Side-chain edits in a minibinder against a Flavobacterium AIM24 family protein

How can one small protein cover a hydrophobic patch while also satisfying the polar groups around it? That is the problem posed by this site on an AIM24 family protein from Flavobacterium. Phenylalanine, leucine and valine side chains lie next to a strand that offers backbone hydrogen bonds, with charged residues nearby. The binder considered here has 79 residues. All structures and changes in binding below come from computation, and none has been measured.

Target sequence: MESGSDQLLNDLTLKCTAGRTRIATPSGEKAIEYLDKGESVLAFSSKVESGRIELSSSETKVTFSGGTQGRSNALYITLGYKQEIICTLDQPFLLINGKYTTGSQLRPGTELVDEKGDPVVVSSISMGTYQGMINNISVGDFNFTSPDGHLLLAQGVIIGDFVFQLFFDSLPGNLKE

Starting binder sequence: SPYGDNYYEIVLNLKKRASDRVVRFFKRNVRRALGDPIIEVERLRNSTIFWIYVRVSWILESDVQAYAQFFYKIVKAIA

Structure prediction before any mutation:
Amino acid sequence: MESGSDQLLNDLTLKCTAGRTRIATPSGEKAIEYLDKGESVLAFSSKVESGRIELSSSETKVTFSGGTQGRSNALYITLGYKQEIICTLDQPFLLINGKYTTGSQLRPGTELVDEKGDPVVVSSISMGTYQGMINNISVGDFNFTSPDGHLLLAQGVIIGDFVFQLFFDSLPGNLKE
Amino acid sequence: SPYGDNYYEIVLNLKKRASDRVVRFFKRNVRRALGDPIIEVERLRNSTIFWIYVRVSWILESDVQAYAQFFYKIVKAIA
């Protein structure tokens, strides 16, 4: 038995948790656990123009906010040197080629997209048991037709909202990686 | 509740008869959202009743109504 096992678990819980995930808003950023229905966030749309991603954003309202507590399987994704996202396996991400994938498909070297449309490299990924709050928010219409307007900026990268996550499999094949 | 004090009960009444496709898609989405819920469905001529039982340790009591409204809107969108 390692003498530091309880201390190691405490250290892991001090890192950015899913509930503490920072979401871009019109006035800055806010932890996802404090975003309630009716609050303003930035929602993004993406298109590929001349081989490059072009993002647009607008202020929109949170249409759903809820959380789950307990122990869950989660991905611990490190971006560059400093940022981390803790998410479920089915969390959608925008790729630098304009397609979308889920957290379970990411690997080191995968290029995600920041708010400027520039690449952010996944430096490591591990799966582990996460004890804590997993928060889910949605923006826009619950009748999902495309990722546009269902994208958020979280921990500096573009991800899908909860509605997009639930309907990911309904994407056209040319938009999935 | 038929599953005791360890579960919250969410009851949704869709005012139309859901197809098999709609029921399967609904169950899949609820499972993705809540992990391991118990889901029961009763289809009637002009309505469909969904029961969702989720462990009280899994979601906050304050979120139960938000999940109920969310899933109702999801099922209406795919019905």

The starting binder meets the target through helix 1 (including Phe25, Arg32 and Ala33), a loop (Trp58 and Ile59) and helix 2 (including Asp63, Tyr67, Phe70 and Ile78). Every edit is to the binder. Each mutant is built on and compared with the reference, meaning the best design so far, initially the starting sequence.

Mutant 1. Phe70Leu, compared with the reference, is predicted to preserve affinity for the target. From helix 2, Phe70 rests against a hydrophobic cluster formed by the target's Phe64, Phe142, Phe162, Val163 and Leu166. Leucine still reaches the aromatic rings but loses Val163 and Leu166, which suggests that a smaller hydrophobic group can supply much of the useful packing. With no advantage gained, the reference keeps Phe70.

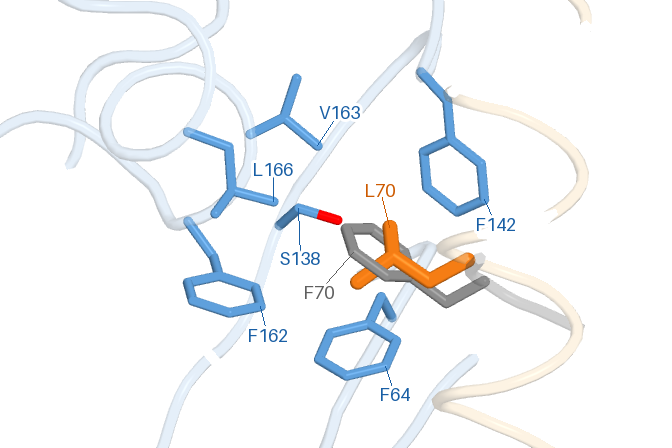
Phe70Leu, with the old side chain in gray, the new one in orange and target residues, including Phe64, Phe142 and Phe162, in blue. Throughout, dashed lines are the polar contacts of just the one model drawn; the text follows the consensus of the predictions, so the two can differ.

Mutant 2. Asp63Glu + Ile78His, when placed in the reference, shifts predicted binding unfavorably. In helix 2, Asp63 hydrogen-bonds to the backbone of target Gly67, and Ile78 lies against target Phe167. The mutant cannot be placed reliably on the target, so its contacts are unknown. A longer acid may miss the hydrogen bond, or a polar ring may suit Phe167 poorly. Neither edit is kept.

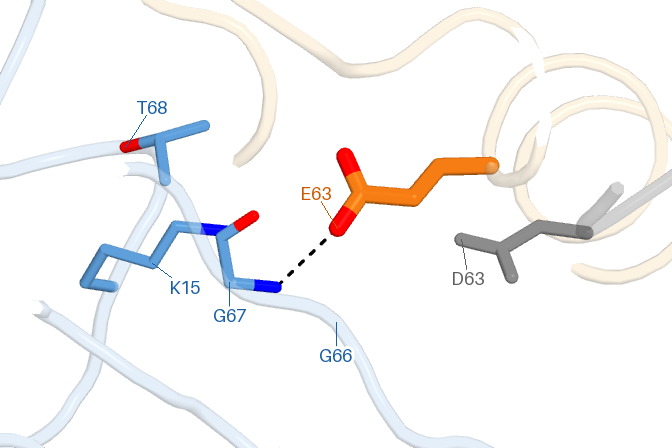
Asp63Glu beside target Gly66, Gly67 and Thr68.

Mutant 3. Introducing Trp58His + Phe70Trp into the binder lowers its computed affinity. In the reference loop, Trp58 touches target Thr68 and forms a main-chain hydrogen bond with target Gln69, while Phe70 occupies the hydrophobic cluster. No dependable bound structure emerges for the mutant. An indole may be too bulky for the cluster, but the loop edit could equally be responsible, and both are dropped.

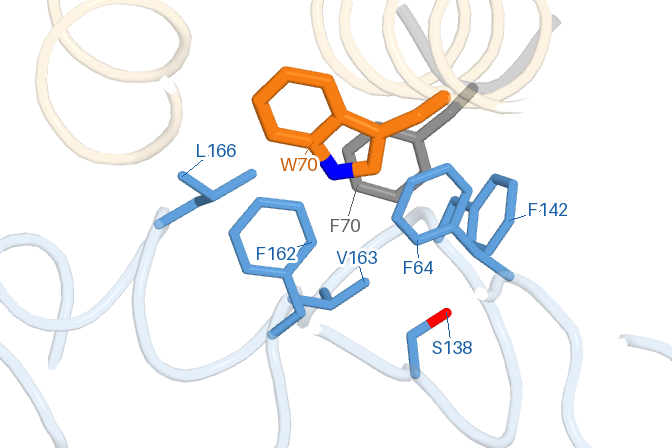
Phe70Trp, overlaid on the earlier design's pose, among target Phe64, Phe142, Phe162 and Leu166.

Mutant 4. The predicted effect of Ile59Glu + Asp63Tyr is weaker binding. The first edit puts a charge where the loop's Ile59 meets target Thr68, and the second removes the carboxylate that bonds to the backbone of target Gly67. Either could be costly, although the mutant's position on the target is too uncertain to tell. The reference stands.

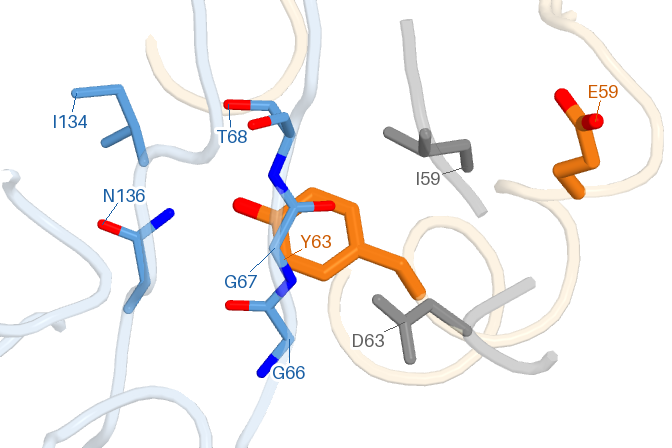
Ile59Glu + Asp63Tyr, superimposed on the earlier pose, near target Gly67, Thr68 and Ile134.

Mutant 5. The Ala66Leu variant is expected to bind less avidly than the reference. Ala66, in helix 2, only grazes the target strand at Phe64 and Ser65, and the leucine version has no trustworthy binding geometry. A light contact need not mean spare room, and the helix may need a small residue to lie this close to the strand. Alanine stays.

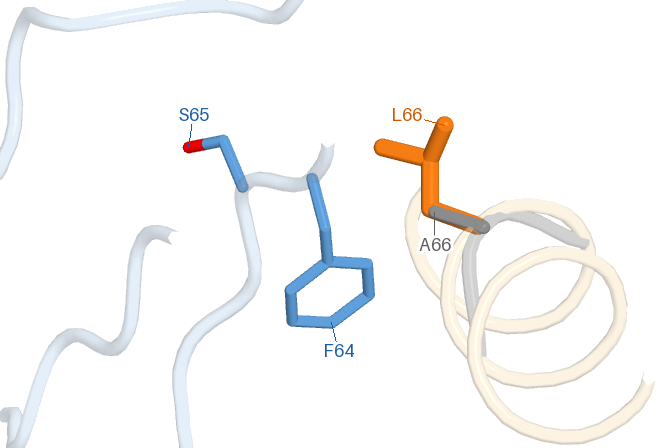
Ala66Leu, laid onto the earlier pose, opposite target Phe64 and Ser65.

Mutant 6. Ala77Phe is predicted to preserve affinity at about the level of the reference. Ala77, in helix 2, contacts target Asn143, and phenylalanine keeps that contact while reaching target Phe167. Elsewhere, binder Arg32 and Ile74 gain contacts with target Asp90 and Leu166 respectively, and binder Tyr67 hydrogen-bonds to target Asn136. The contacts do not explain why these additions bring no benefit. The edit is not carried forward.

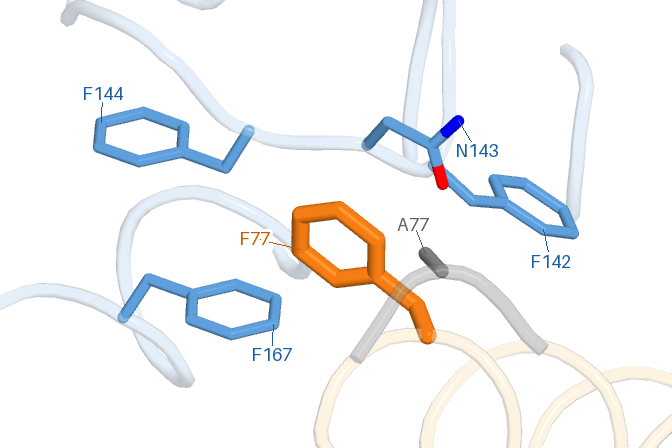
Ala77Phe with target Phe142, Asn143, Phe144 and Phe167.

Mutant 7. Placing Trp58Tyr + Leu60Tyr in the reference shifts modelled binding unfavorably. Both positions are in the loop, where Trp58 engages target Thr68 and Gln69, and Leu60 merely brushes Gln69. Where the tyrosines settle is unresolved. The loop may accommodate these rings poorly, but the pair does not separate their effects, and both are set aside.

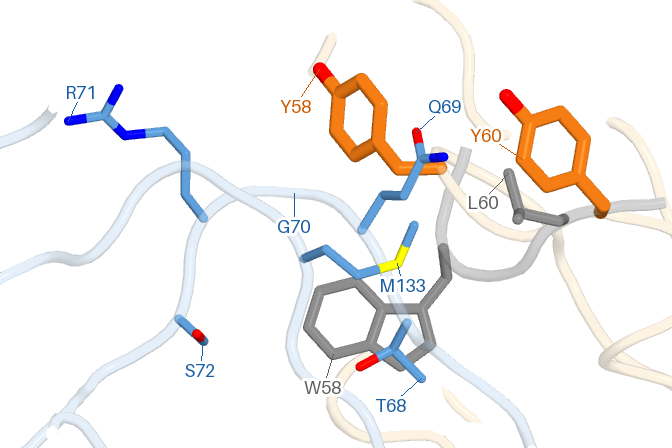
Trp58Tyr + Leu60Tyr, overlaid on the earlier pose, near target Thr68, Gln69 and Met133.

Mutant 8. Introducing Lys73Tyr lowers the binder's predicted affinity. Lys73, in helix 2, leans against target Phe142, whereas the mutant yields no convincing complex. Lysine's flexible methylene chain can cover an aromatic ring while leaving its charge in water, an arrangement that a rigid tyrosine perhaps cannot copy. Lys73 remains.

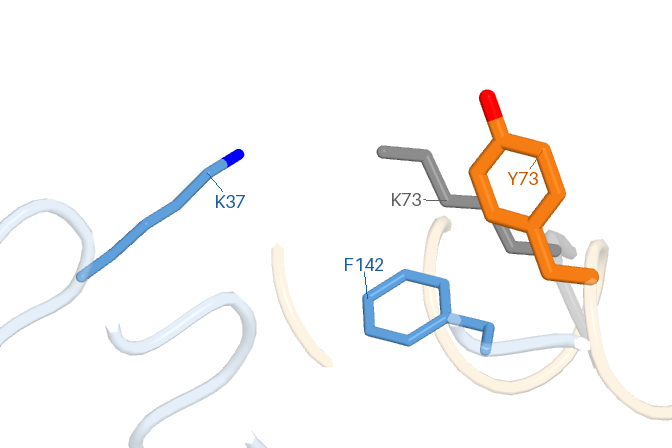
Lys73Tyr beside target Lys37 and Phe142.

Mutant 9. Tyr67Gln + Phe70Met is expected to make binding weaker. Helix 2 gives up both the ring that covers target Phe64 and Gly66 and the ring seated in the hydrophobic cluster. The new contacts cannot be assigned with confidence. Flexible chains plausibly cover this surface less well than the rings do, though neither edit can be blamed alone. The reference is unchanged.

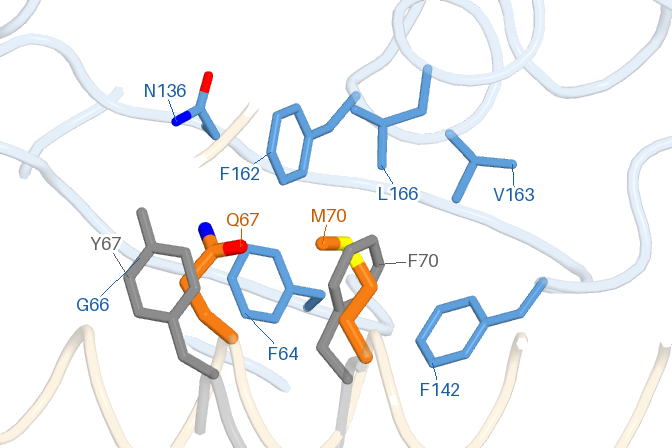
Tyr67Gln + Phe70Met, superimposed on the earlier pose, with target Phe64, Gly66, Phe142 and Phe162.

Mutant 10. The Phe25Asn + Phe70Leu variant is expected to bind less avidly than the reference. Phe25, in helix 1, meets target Phe167, and Phe70 sits in the cluster, but the mutant's placement is uncertain. Because Phe70Leu alone is about neutral in mutant 1, suspicion falls on the polar amide at position 25, acting either by itself or together with the smaller residue at 70. Neither edit is retained.

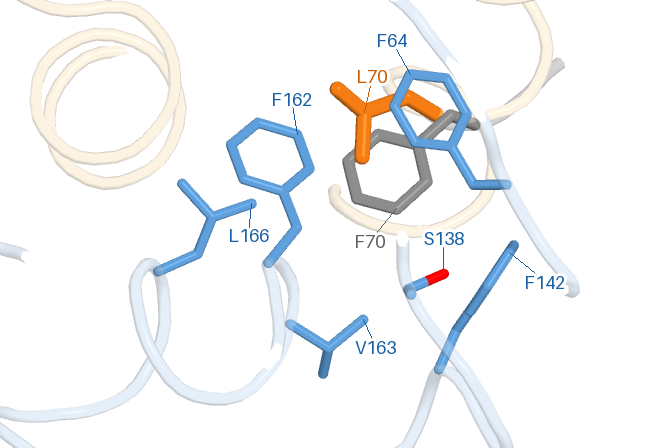
Phe70Leu, laid onto the earlier pose, among target Phe64, Phe142, Phe162 and Val163.

Mutant 11. Trp58Glu, compared with the reference, is predicted to reduce affinity. The indole beside target Thr68 gives way to a carboxylate, and no reliable bound arrangement results. Glutamate could in principle keep the main-chain bond to target Gln69, so the cost may lie in shielding a charge from water or in altering the loop's shape. The edit is dropped.

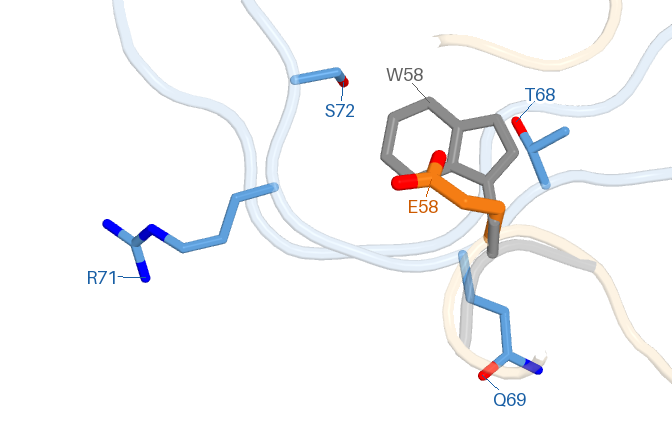
Trp58Glu, overlaid on the earlier pose, near target Thr68, Gln69 and Arg71.

Mutant 12. Trp58Tyr, placed alone in the reference, shifts computed binding unfavorably. It is unclear whether the loop still holds target Thr68 and Gln69, since the complex is poorly defined. Aromatic character is apparently not enough at this position, and this edit may account for at least part of the loss in mutant 7. It is not adopted.

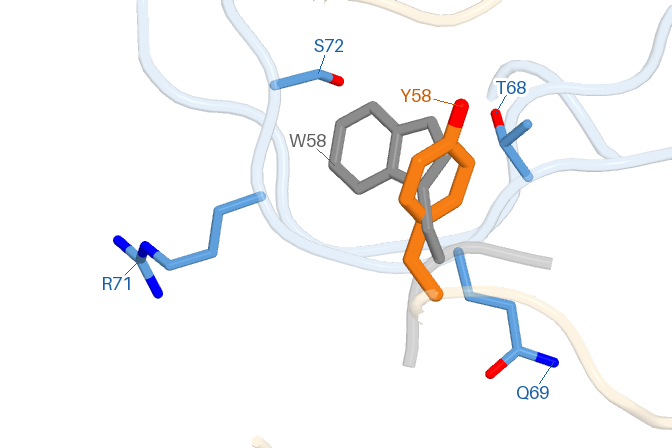
Trp58Tyr, superimposed on the earlier pose, near target Thr68, Gln69 and Ser72.

Mutant 13. Introducing Tyr67His into the binder lowers its expected affinity. Tyr67 lies over target Phe64 and Gly66, where the lack of a glycine side chain lets a broad ring approach the strand. The histidine's contacts remain undetermined. A smaller, more polar group probably covers this surface less well, a reading that also fits the glutamine in mutant 9. Tyr67 stays.

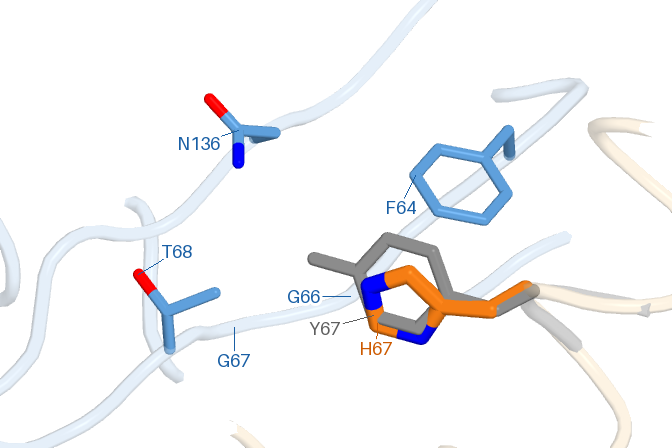
Tyr67His, laid onto the earlier pose, with target Phe64, Gly66, Gly67 and Asn136.

Mutant 14. The predicted effect of Trp58Val is much stronger binding. Like tryptophan, valine touches target Thr68 and keeps the main-chain hydrogen bond to target Gln69. In addition, binder Tyr67 gains a hydrogen bond to the backbone of target Gly67. The unchanged local contacts do not explain so large a gain. One inference is that a compact, beta-branched residue favors an extended backbone and seats the loop better than tryptophan, tyrosine, histidine or glutamate can. This mutant becomes the reference.

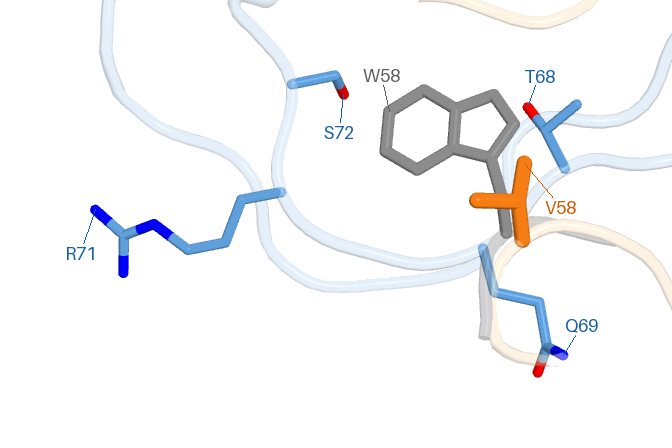
Trp58Val near target Thr68, Gln69, Arg71 and Ser72.

Mutant 15. The Arg32Lys + Gln69Glu variant is predicted to bind more avidly than the reference. In the Val58 design, Arg32 of helix 1 hydrogen-bonds to the backbone of target Leu166. Lysine keeps that bond, adds packing against Leu166 and forms a salt bridge with target Asp169, the partner that arginine has in the starting design. In helix 2, the binder's Gln69 scarcely reaches target Lys37, whereas glutamate forms a salt bridge with it. Complementary charges plausibly explain the gain, but the share of each edit is unknown. Both pass into the reference.

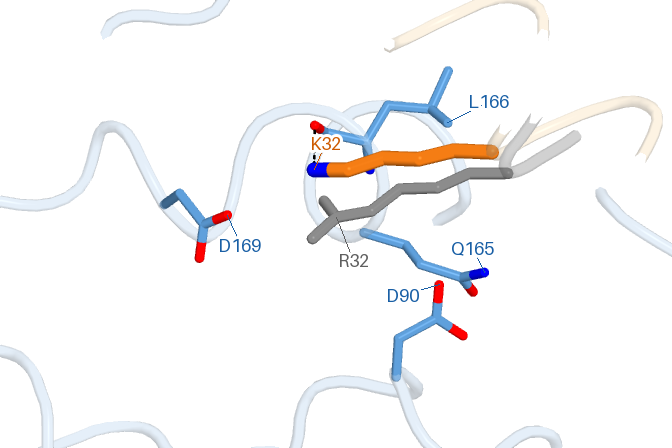
Arg32Lys with target Asp90, Gln165, Leu166 and Asp169.

Mutant 16. Asn29Ile, compared with the reference, is predicted to enhance affinity greatly. Asn29, in helix 1, makes only glancing contact with target Leu166 and Phe167. Isoleucine nestles against both, and binder Ala33, a turn along the helix, now also meets Leu166. The likely reason is that an amide, which prefers water, is exchanged for a hydrocarbon that can bury the target's nonpolar surface. The edit joins the reference.

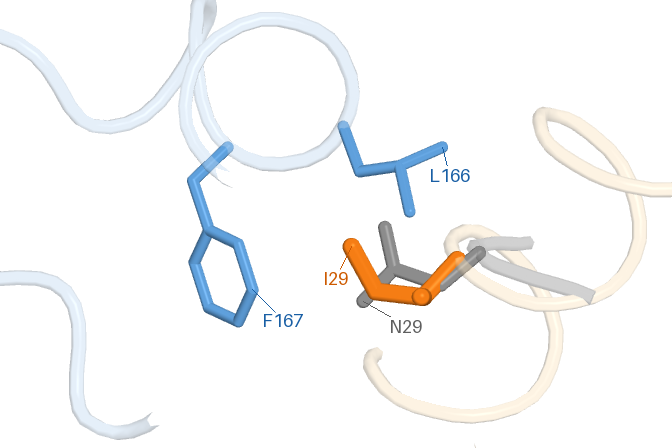
Asn29Ile opposite target Leu166 and Phe167.

Mutant 17. Lys32Thr, when placed in the reference, shifts predicted binding unfavorably. Threonine still touches target Leu166 but loses the hydrogen bond to its backbone and the salt bridge with target Asp169. Binder Ala33 also parts from Leu166. The position appears to favor a long, positively charged side chain, and Lys32 is retained.

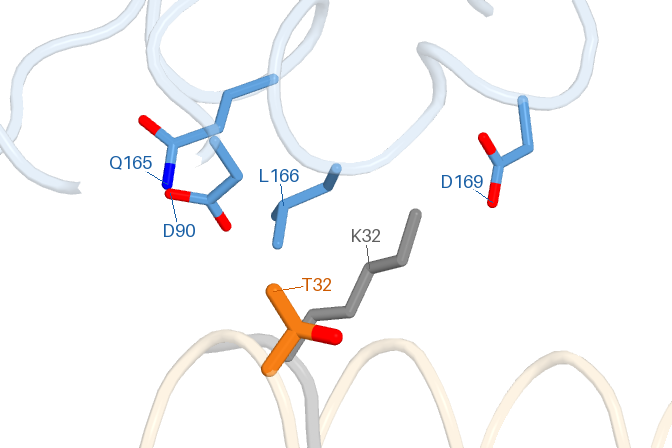
Lys32Thr with target Asp90, Gln165, Leu166 and Asp169.

The best design overall is mutant 16, which carries Asn29Ile + Arg32Lys + Trp58Val + Gln69Glu. Its interface is modelled with confidence, and it is predicted to bind far better than the starting design.

Final binder sequence: SPYGDNYYEIVLNLKKRASDRVVRFFKRIVRKALGDPIIEVERLRNSTIFWIYVRVSVILESDVQAYAEFFYKIVKAIA

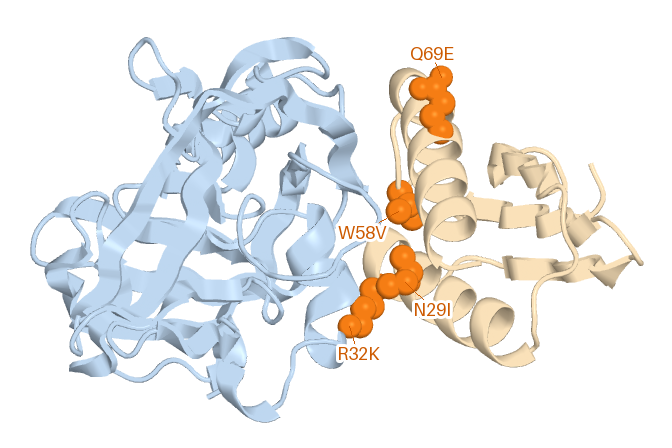
The whole final complex, with the target in pale blue, the binder in pale orange and side chains that differ from the start as orange spheres.

For this target, the predictions favor broad hydrophobic coverage from both binder helices. Phe25, Ile29 and Ala33 in helix 1 together cover target Phe162, Leu166 and Phe167, with a large gain from isoleucine over asparagine at 29. In helix 2, position 70 takes phenylalanine or leucine about equally well in the starting design, while Ile74 and Ile78 add cover over target Phe167.

Along the target strand, the predictions favor close fit and backbone hydrogen bonds. A compact valine at binder position 58 pairs with target Gln69, and binder Asp63 and Tyr67 both bond to target Gly67. Around the hydrophobic patch they favor opposite charges, with binder Lys32 facing target Asp169 and binder Glu69 facing target Lys37, although these two are introduced only as a pair.

The single edits to avoid, as modelled, are glutamate or tyrosine at 58, leucine at 66, histidine at 67, tyrosine at 73 and threonine at 32. Polar replacements at 25, 59 and 78 are also suspect, on the weaker evidence of paired edits. Extra bulk alone promises little, as phenylalanine at 77 shows. The favored binder puts nonpolar side chains over the target's hydrophobic patch, keeps positions 58 and 66 small, and meets the neighboring charges with their opposites.